# An antibody Fv against a DUF59 domain-containing protein

The target is an archaeal DUF59 domain-containing protein.

Target sequence: MSRKKRDYAARNLARILKERTDPHGYPMNDEGIVRRLTISDEGDVKMWLKPKMAHCPCCLHDMLLLKEEIGSQRGVSSVKFKIVDIPGSEEWDAALS

Starting Fv: VH: QVQLVESGPGLVQPSQSLSITCTVSGFSPKFSVDHWVRQSPGKGLEWLGVIYQKGLSFYNAAFISRLSITKDNSKSQVFFKMNSLQPNDTAVYYCDRAVNPYTLMEYWGQGTLVTVSA VL: DVLMTQSPLSLPVSLGDQASISCRSSQTSPYKYGENLFEWYLQKPGQSPKLLIYKLSSRYYGVPDRFSGSGSGTDFTLKISRVEAEDLGVYYCFQIFLSSVTFGGGTKLEIK

Co-folded model of the target and the binder:
């Protein structure tokens, strides 16, 4: 059961990220934005993200919407974002939690 | 129903600082995004900045050097401070809240008039 | 910076007319989901602005279906199919365009 749940989550994440861009037009599945992605057997998703702009309210807003979209998917039990490689990353983590 | 009330000084002397408190009442979920906007007769509506639930803020570049937005979630209050006021800062100041990520400025306060004497 | 230009500044109508209010952005947003960052407000005389349309085309609670929002690229439109007296006031568009957060200048809907 757990491995089947991870398989659903992985397929849904691949579909969502395949052609998604950030607000500046950069592909989300580029190693520049999605830096790491893990999915547990229980469907717990963790994503490490680098926003293109540290002072961009649209980038934060897009990540809030992305989190909602991923969290609604079959096989996904939880979603956690970790913001990396920008000033103020801890504040971003808090806004996205 | 969520309600917002701005409380400010009314009259400010040139070069002084402005402090406004937005008090939020009614049911409010843990998610919130609070904006500050002002309205003047000649310039219409101007966006000033935004603060997220846990304190992350973004500011209009024209105001960033003299504006600070903070909040105290335990008191359901958002604080607006702007330094170095001049007569052209005379406006009605609003606080605004969205309680989910699908709207931007869902609930508006009544506004508070701030007049900067000449 | 990105500018938002509304037209007309004043729109005189008779009750029952169709009204169309335009908002134009000085640049096309690169954001695929930019509609999520676009709203319309109505400010009636003596009142605060109130949310009318969110996500470019979604009516907020209590907004009649005679209001419709649309647009793409740089051109955005609010239509009122049959103007009623309660619709009079000033309409504002609003957009978060990357780091540029701007209102349009407003359109006053008023009686001829």
């Amino acid at each position: 059961m757990s491995r089947k749940k991870r398989d659903y989550a992985a397929r849904n994440l691949a579909r969502i990220l395949k052609e998604r861009t950030d607000p500046h037009g950069y592909p989300m599945n580029d190693e520049g934005i999605v830096r790491r992605l893990t999915i547990s057997d229980e469907g717990d998703v963790k994503m490490w993200l680098k926003p293109k702009m540290a002072h961009c309210p649209c980038c934060l807003h897009d990540m809030l919407l992305l989190k909602e979209e991923i969290g609604s998917q079959r096989g996904v039990s939880s979603v956690k974002f970790k913001i990396v490689d920008i000033p103020g990353s801890e504040e971003w983590d808090a806004a996205l939690s | 129903q969520v309600q917002l009330v701005e409380s400010g000084p009314g009259l400010v002397q040139p070069s002084q600082s402005l402090s406004i408190t937005c008090t939020v009442s009614g049911f409010s979920p843990k998610f919130s995004v609070d904006h500050w906007v002002r309205q003047s007769p000649g310039k219409g509506l101007e966006w000033l900045g935004v603060i997220y639930q846990k304190g992350l803020s973004f500011y209009n570049a024209a105001f960033i050097s003299r504006l600070s937005i903070t909040k105290d979630n335990s008191k359901s209050q958002v604080f607006f401070k702007m330094n170095s006021l001049q007569p052209n800062d005379t406006a009605v100041y609003y606080c605004d809240r969205a309680v989910n990520p699908y709207t931007l400025m869902e609930y508006w306060g009544q506004g508070t008039l701030v007049t900067v004497s000449a | 910076d990105v500018l938002m230009t509304q037209s007309p500044l004043s729109l005189p109508v008779s009750l029952g007319d169709q009204a169309s209010i335009s908002c134009r952005s000085s640049q096309t947003s690169p954001y695929k989901y930019g509609e999520n960052l676009f709203e319309w407000y109505l400010q009636k005389p003596g009142q605060s602005p109130k949310l009318l349309i969110y996500k470019l085309s979604s009516r907020y609670y209590g907004v009649p279906d005679r209001f419709s929002g649309s647009g793409s690229g740089t051109d955005f439109t609010l239509k009122i199919s049959r103007v009623e007296a309660e619709d009079l006031g000033v309409y504002y568009c609003f957009q978060i365009f990357l780091s540029s957060v701007t209102f349009g200048g407003g359109t006053k809907l008023e009686i001829k």

All structures here are modeled, so every effect on binding is a prediction and not a measurement.

## The light-chain loops and CDR-H1

The predicted outcome of LC S99V is a loss of binding. (HC and LC mark the binder's heavy and light chains, each numbered sequentially.) This CDR-L3 serine only grazes target H55 and P57, whereas valine rests against target M53 and C56, and LC K32 gains a salt bridge to target E19. These added contacts do not explain the loss. The starting design remains the baseline, the best design so far, on which each new mutant is built.

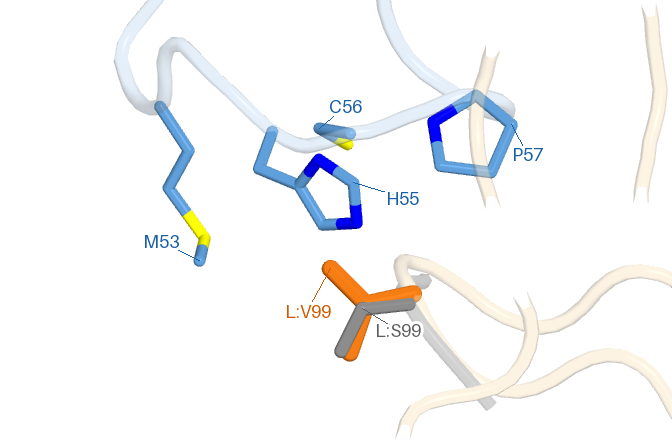
LC S99V beside target M53, H55, C56 and P57, with the old side chain gray, the new one orange and the target blue. Here and below, any dashes link polar atoms that lie close in one sampled model; the description keeps to bonds found in a majority of the models.

For HC F31Y + LC Y31L, predicted binding is down. HC position 31 meets target L64 with either ring. In CDR-L1, LC Y31 lies against target P23 and D62, hydrogen bonding to D62 and, backbone to backbone, to P23. Leucine keeps no stable contact, and LC P30 leaves target H24. Losing this polar attachment is a plausible cause, although the two edits are not separated.

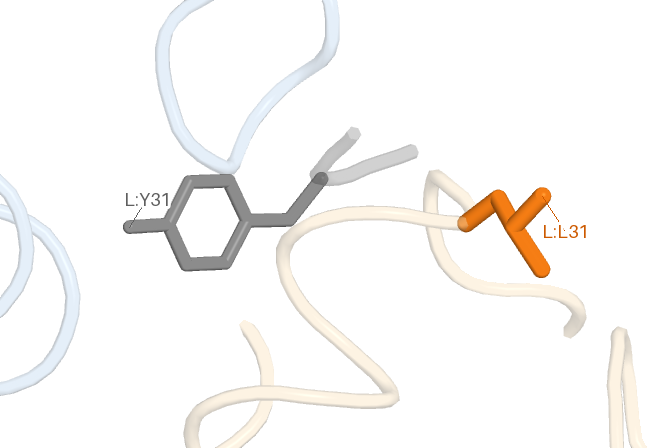
LC Y31L, with the old binder laid onto the new pose and no target residue near enough to draw.

## CDR-H2 and the surface around target L60 and W92

The HC L56W + LC K32S mutant is predicted to be a far worse binder than the baseline. HC L56 fits among target L60, E91, W92 and A95, while LC K32 just brushes target E19 and T21. The mutant cannot be placed reliably, so its contacts are unknown. Tryptophan may be too bulky for the leucine's space, but either edit could be responsible.

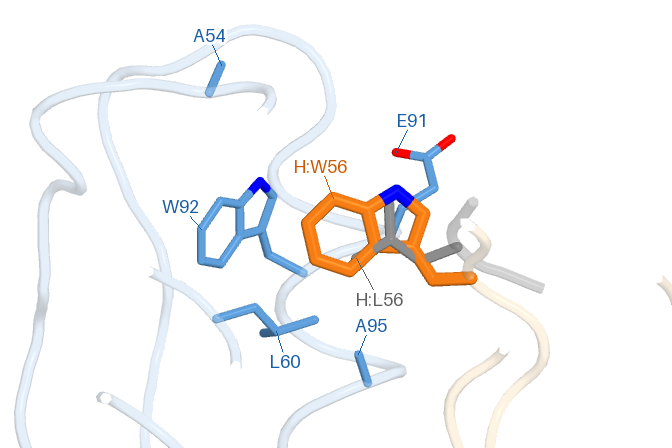
HC L56W with target A54, L60, E91, W92 and A95.

In the model, HC F31Y + HC F58H appears to leave the Fv much worse at binding. In the baseline, HC F31 touches target L64, and HC F58 covers a largely nonpolar patch formed by target H55, C56, P57, L60 and W92. A smaller, more polar ring may suit that patch poorly. With two edits and no dependable model of the complex, this reading is tentative.

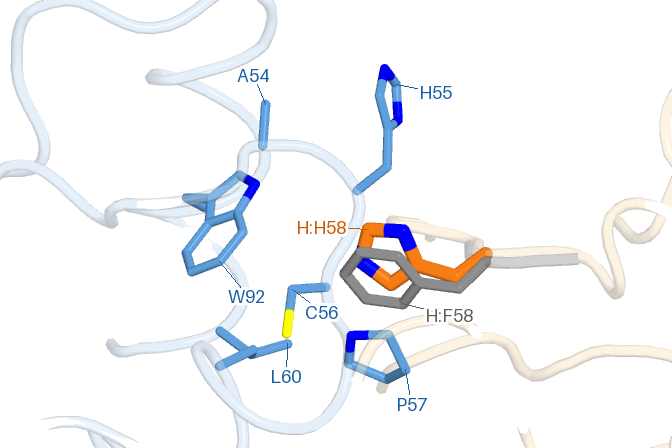
HC F58H, laid onto the earlier design's pose, with target H55, C56, P57, L60 and W92.

HC F58P gives what is expected to be a far looser binder than the baseline. Again no trustworthy binding orientation emerges, but here a single edit accounts for the result. Proline removes the ring that reaches from target P57 to W92 and also restricts the backbone, either of which could unseat CDR-H2.

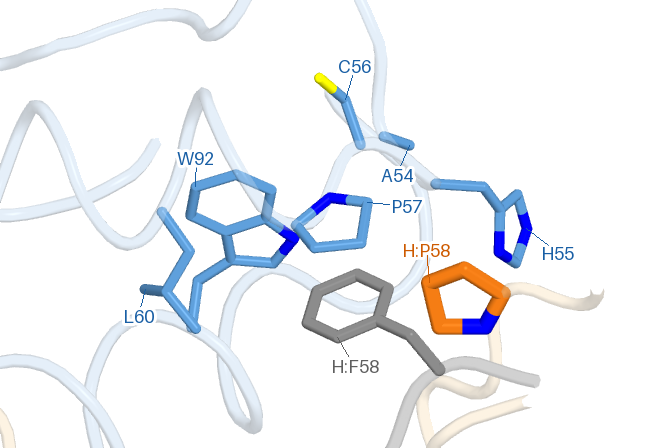
HC F58P with target H55, C56, P57, L60 and W92.

## CDR-L3 and CDR-H1 along the target's C58 to L64 stretch

With LC L98P, the modeled hold on the target is stronger than the baseline's. Leucine contacts target P23 and H24, and proline keeps both while also reaching target C58. Its compact ring thus touches two segments of the target, and its rigidity may help hold CDR-L3 in a suitable shape. The edit is carried forward.

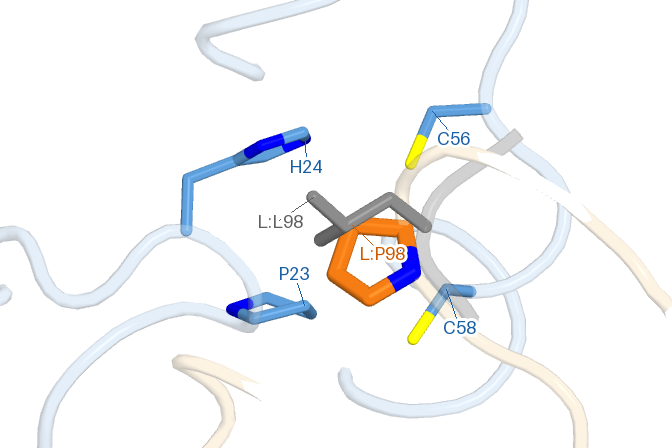
LC L98P with target P23, H24, C56 and C58.

The computed outcome of HC V33I is improved engagement of the target. This CDR-H1 valine has no consistent contact, and the longer isoleucine just reaches target H61 and L64. In CDR-H3, HC P101 gains contact with target L64 and HC Y102 a hydrogen bond to target E68. The benefit may therefore come partly from positioning the neighboring loop. The edit joins the baseline.

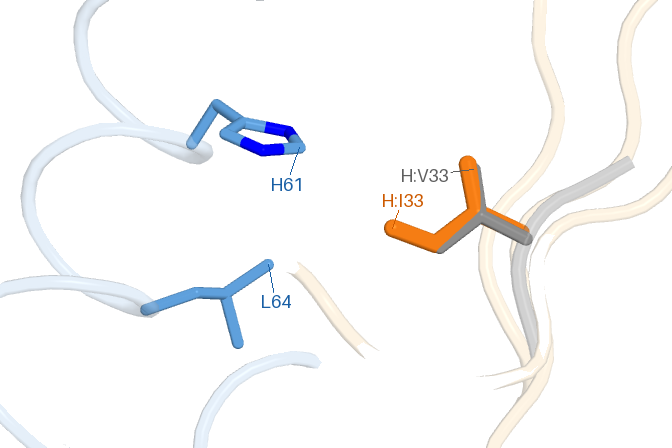
HC V33I with target H61 and L64.

## Ring side chains in CDR-H2 and CDR-L1

For HC F58W, predicted binding is sharply down. Tryptophan meets the same target residues as phenylalanine, namely H55, C56, P57, L60 and W92, so the contacts alone do not explain the drop. The larger ring may fit the patch awkwardly even while touching all of it.

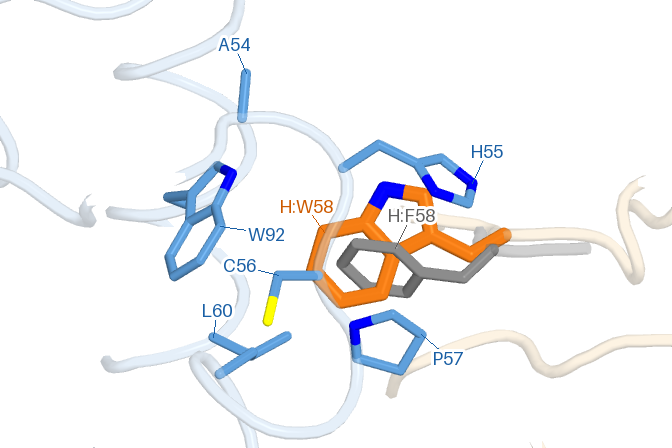
HC F58W with target H55, C56, P57, L60 and W92.

The LC Y31H mutant is modeled as a far worse binder than the baseline. The tyrosine's packing and hydrogen bonds at target P23 and D62 disappear, and histidine lies instead against target Y26 and M53. HC V50 also picks up target P57. Such different partners suggest that the Fv has shifted into a less favorable position.

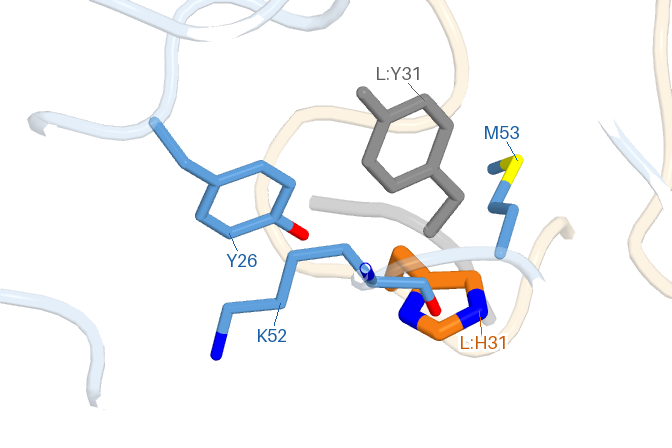
LC Y31H with target Y26, K52 and M53, the old binder laid onto the new pose.

In the model, HC L56F leaves the Fv much worse at binding. Phenylalanine retains the leucine's contacts with target L60, E91 and W92 but loses A95, and neighboring HC F58 parts from target W92. A rigid ring here may crowd the surface that these two CDR-H2 side chains share.

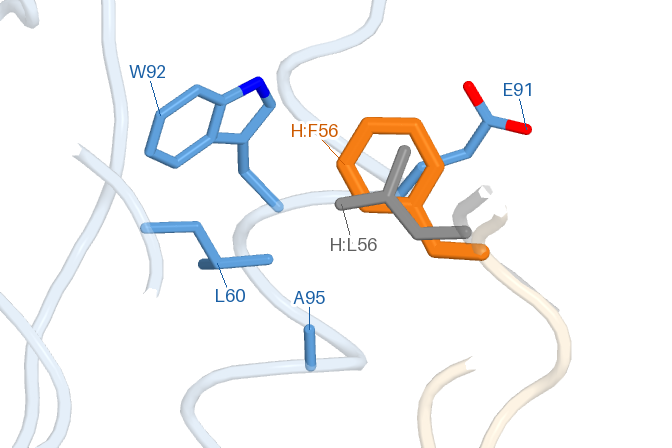
HC L56F with target L60, E91, W92 and A95.

## The light chain near target P57, C58 and D62

LC I96M yields a binder predicted to be tighter than the baseline. In CDR-L3, isoleucine touches target C58, whereas methionine lies against target P57. Target C58 meanwhile gains LC L37 as a partner and loses LC P98. The flexible, unbranched side chain may follow this nonpolar surface more easily. The edit is kept.

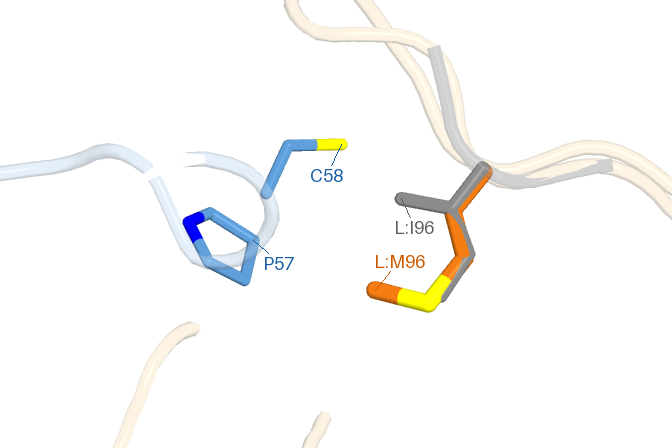
LC I96M with target P57 and C58.

With LC Y31H on this updated baseline, predicted binding is about as strong as without it. Histidine now reproduces the tyrosine's packing and hydrogen bonds at target P23 and D62 and also touches D22. LC K32 gains a salt bridge to target E19, while LC L37 loses target C58. Only LC I96M distinguishes this from the earlier histidine mutant, so the contrast may reflect that context or uncertainty in the modeled pose. The baseline keeps tyrosine.

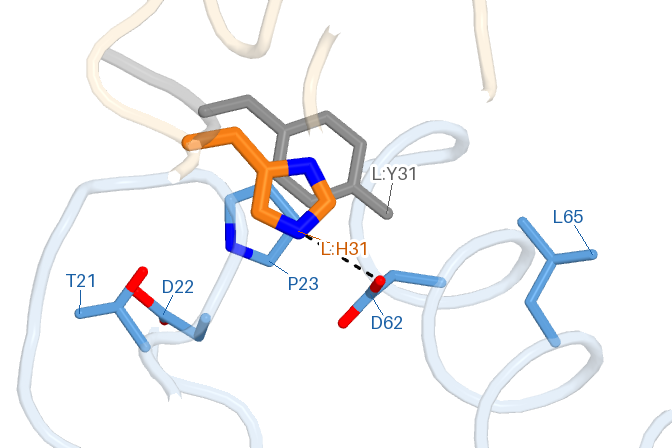
LC Y31H with target T21, D22, P23, D62 and L65.

## CDR-H2, CDR-H3 and CDR-L1 from target H55 to E68

The predicted outcome of HC F58H alone is a loss. Histidine keeps the phenylalanine's partners, and new contacts appear nearby, including HC W47 with target P57 and a backbone hydrogen bond from HC Y59 to target H55. However, LC Y31 loses its backbone hydrogen bond with target P23. That loss, or the cost of burying a polar ring against target L60 and W92, may outweigh the gains.

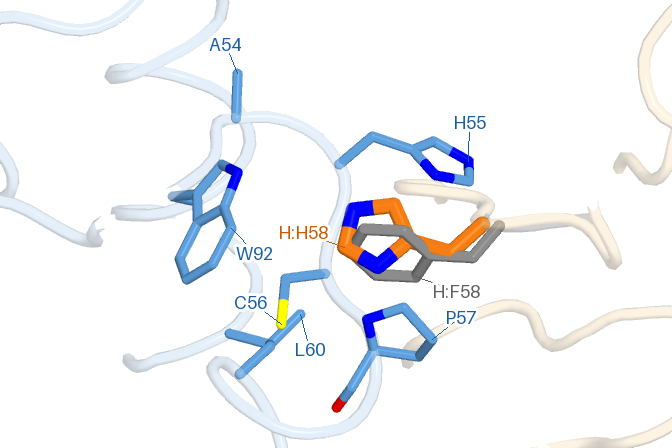
HC F58H with target H55, C56, P57, L60 and W92.

For HC P101S + LC Y31N, computed binding is down. In CDR-H3, serine keeps the proline's backbone hydrogen bond to target H61 and its contact with L64, but trades packing at L65 for a hydrogen bond to E68. Asparagine bonds to the backbone of target T21 and D22 in place of the tyrosine's hold on P23 and D62. HC L56 and HC Y102 also lose nonpolar contacts. The new hydrogen bonds apparently do not compensate, though neither edit can be blamed alone.

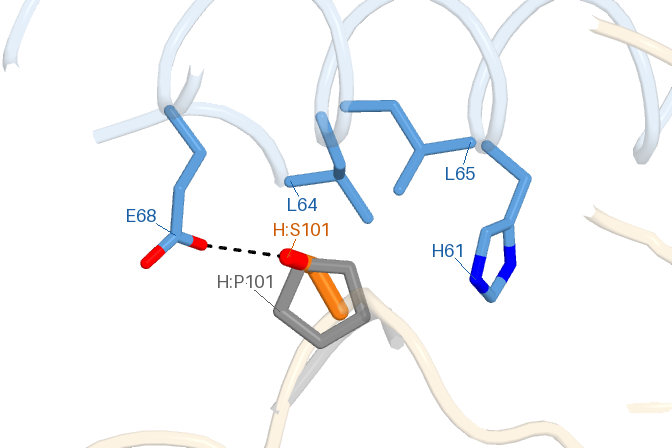
HC P101S with target H61, L64, L65 and E68.

The HC F58Y mutant is expected to bind far worse than the baseline. Tyrosine still meets target H55, C56 and P57 but loses L60 and W92, and HC L56 loses target A95. The only chemical addition is a hydroxyl, which may be hard to accommodate and so displace the ring from the most hydrophobic part of the patch.

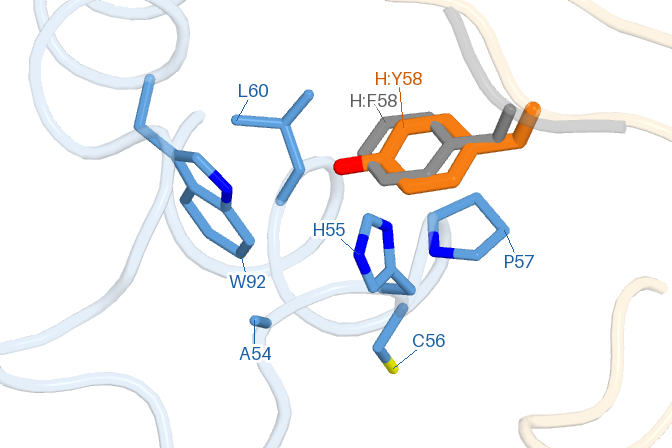
HC F58Y with target H55, C56, P57, L60 and W92.

## The CDR-H2 turn and the light chain around target C58

In the model, HC L56G + LC Y33W leaves the Fv better at binding. Glycine gives up the leucine's packing and only skims target E91, A94 and A95, but HC S57 gains a backbone hydrogen bond to E91. HC W47 and HC Y52 gain contacts with target P57 and A95, respectively. In CDR-L1, tryptophan lies against target P23 and C58, where tyrosine touched R20. Some contacts go, including the hydrogen bond from HC Y102 to target E68. Glycine may let the backbone approach while tryptophan covers nonpolar surface, but their contributions cannot be separated. Both edits enter the baseline.

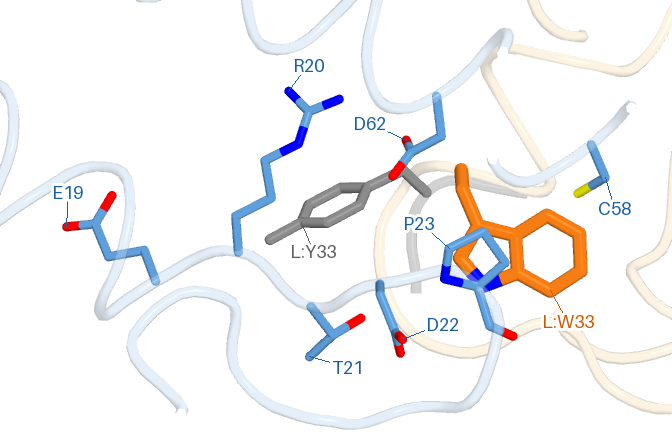
LC Y33W with target residues including R20, P23, C58 and D62.

LC M96E produces a binder predicted to be far looser than the baseline. Methionine by now contacts both target P57 and C58, and glutamate exchanges these for a hydrogen bond to target H61. That histidine in turn loses its hydrogen bond with HC Y52 and its contact with HC L104. A charge in this nonpolar spot probably costs more to strip of water than the new bond returns.

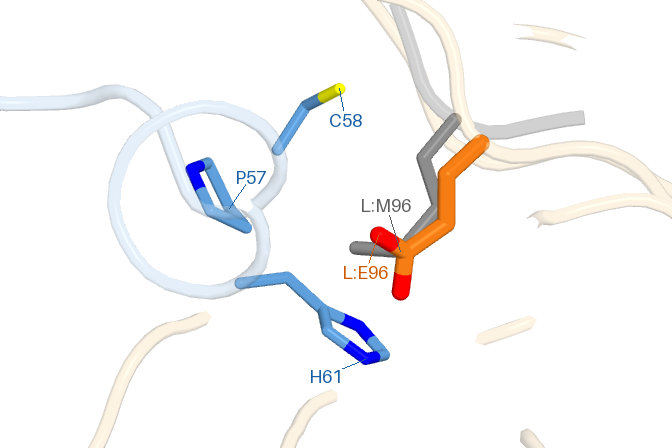
LC M96E with target P57, C58 and H61.

With HC G55P, the modeled hold on the target is much weaker. Glycine lightly touches target A94 and A95, while proline presses against target E91. That glutamate loses its backbone hydrogen bond from HC S57 and its contact with HC F58, and HC W47 leaves target P57. Despite gains elsewhere, the result suggests that the turn needs a backbone shape that proline cannot adopt.

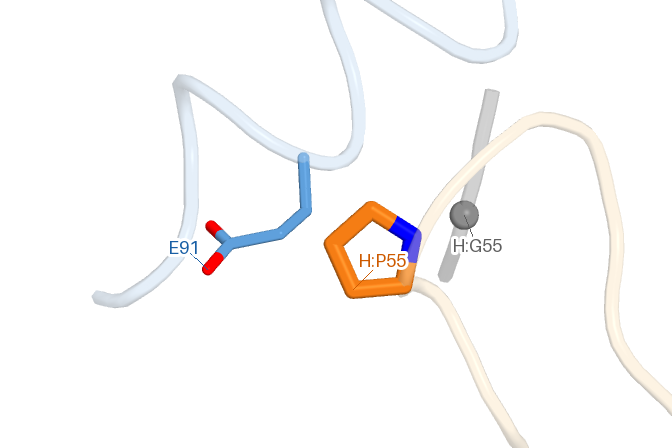
HC G55P with target E91, the old binder laid onto the new pose.

## The whole interface

The best design carries HC V33I + HC L56G + LC Y33W + LC I96M + LC L98P. It is predicted to bind far better than the start, and its interface is modeled with confidence.

Final Fv: VH: QVQLVESGPGLVQPSQSLSITCTVSGFSPKFSIDHWVRQSPGKGLEWLGVIYQKGGSFYNAAFISRLSITKDNSKSQVFFKMNSLQPNDTAVYYCDRAVNPYTLMEYWGQGTLVTVSA VL: DVLMTQSPLSLPVSLGDQASISCRSSQTSPYKWGENLFEWYLQKPGQSPKLLIYKLSSRYYGVPDRFSGSGSGTDFTLKISRVEAEDLGVYYCFQMFPSSVTFGGGTKLEIK

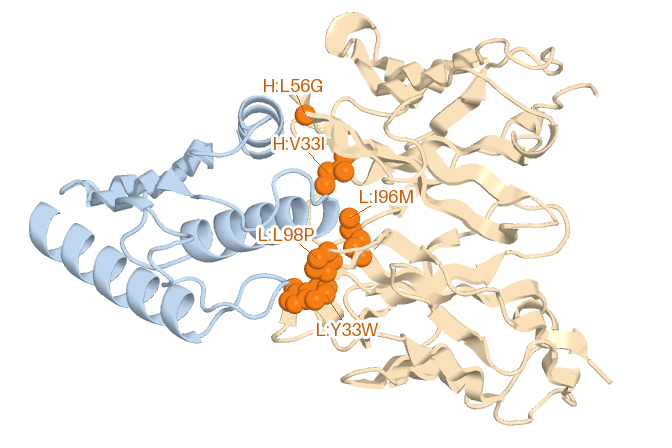
The final complex, with the target pale blue, the binder pale orange and side chains that differ from the start as orange spheres.

The predictions favor phenylalanine at HC 58, against target H55, P57, L60, E91 and W92. Histidine is worse there, and tyrosine, tryptophan and proline are far worse. Nearby, they favor glycine at HC 55 over proline and disfavor an aromatic ring at HC 56, where glycine is supported only together with LC Y33W.

Around target P23, H24, P57 and C58, the models prefer nonpolar cover from LC W33, M96 and P98. Along the target's H61 to E68 helix, HC Y52, P101 and Y102 carry contacts, apparently helped by isoleucine at HC 33. No replacement improves on LC Y31, although it ends up touching only target R20, so its early hydrogen bonds may be dispensable.

Overall, the predictions favor well-fitted nonpolar side chains and a CDR-H2 backbone free to reach target E91. They argue against extra bulk in CDR-H2, a negative charge at LC 96, and polar side chains that gain a hydrogen bond at the expense of packing.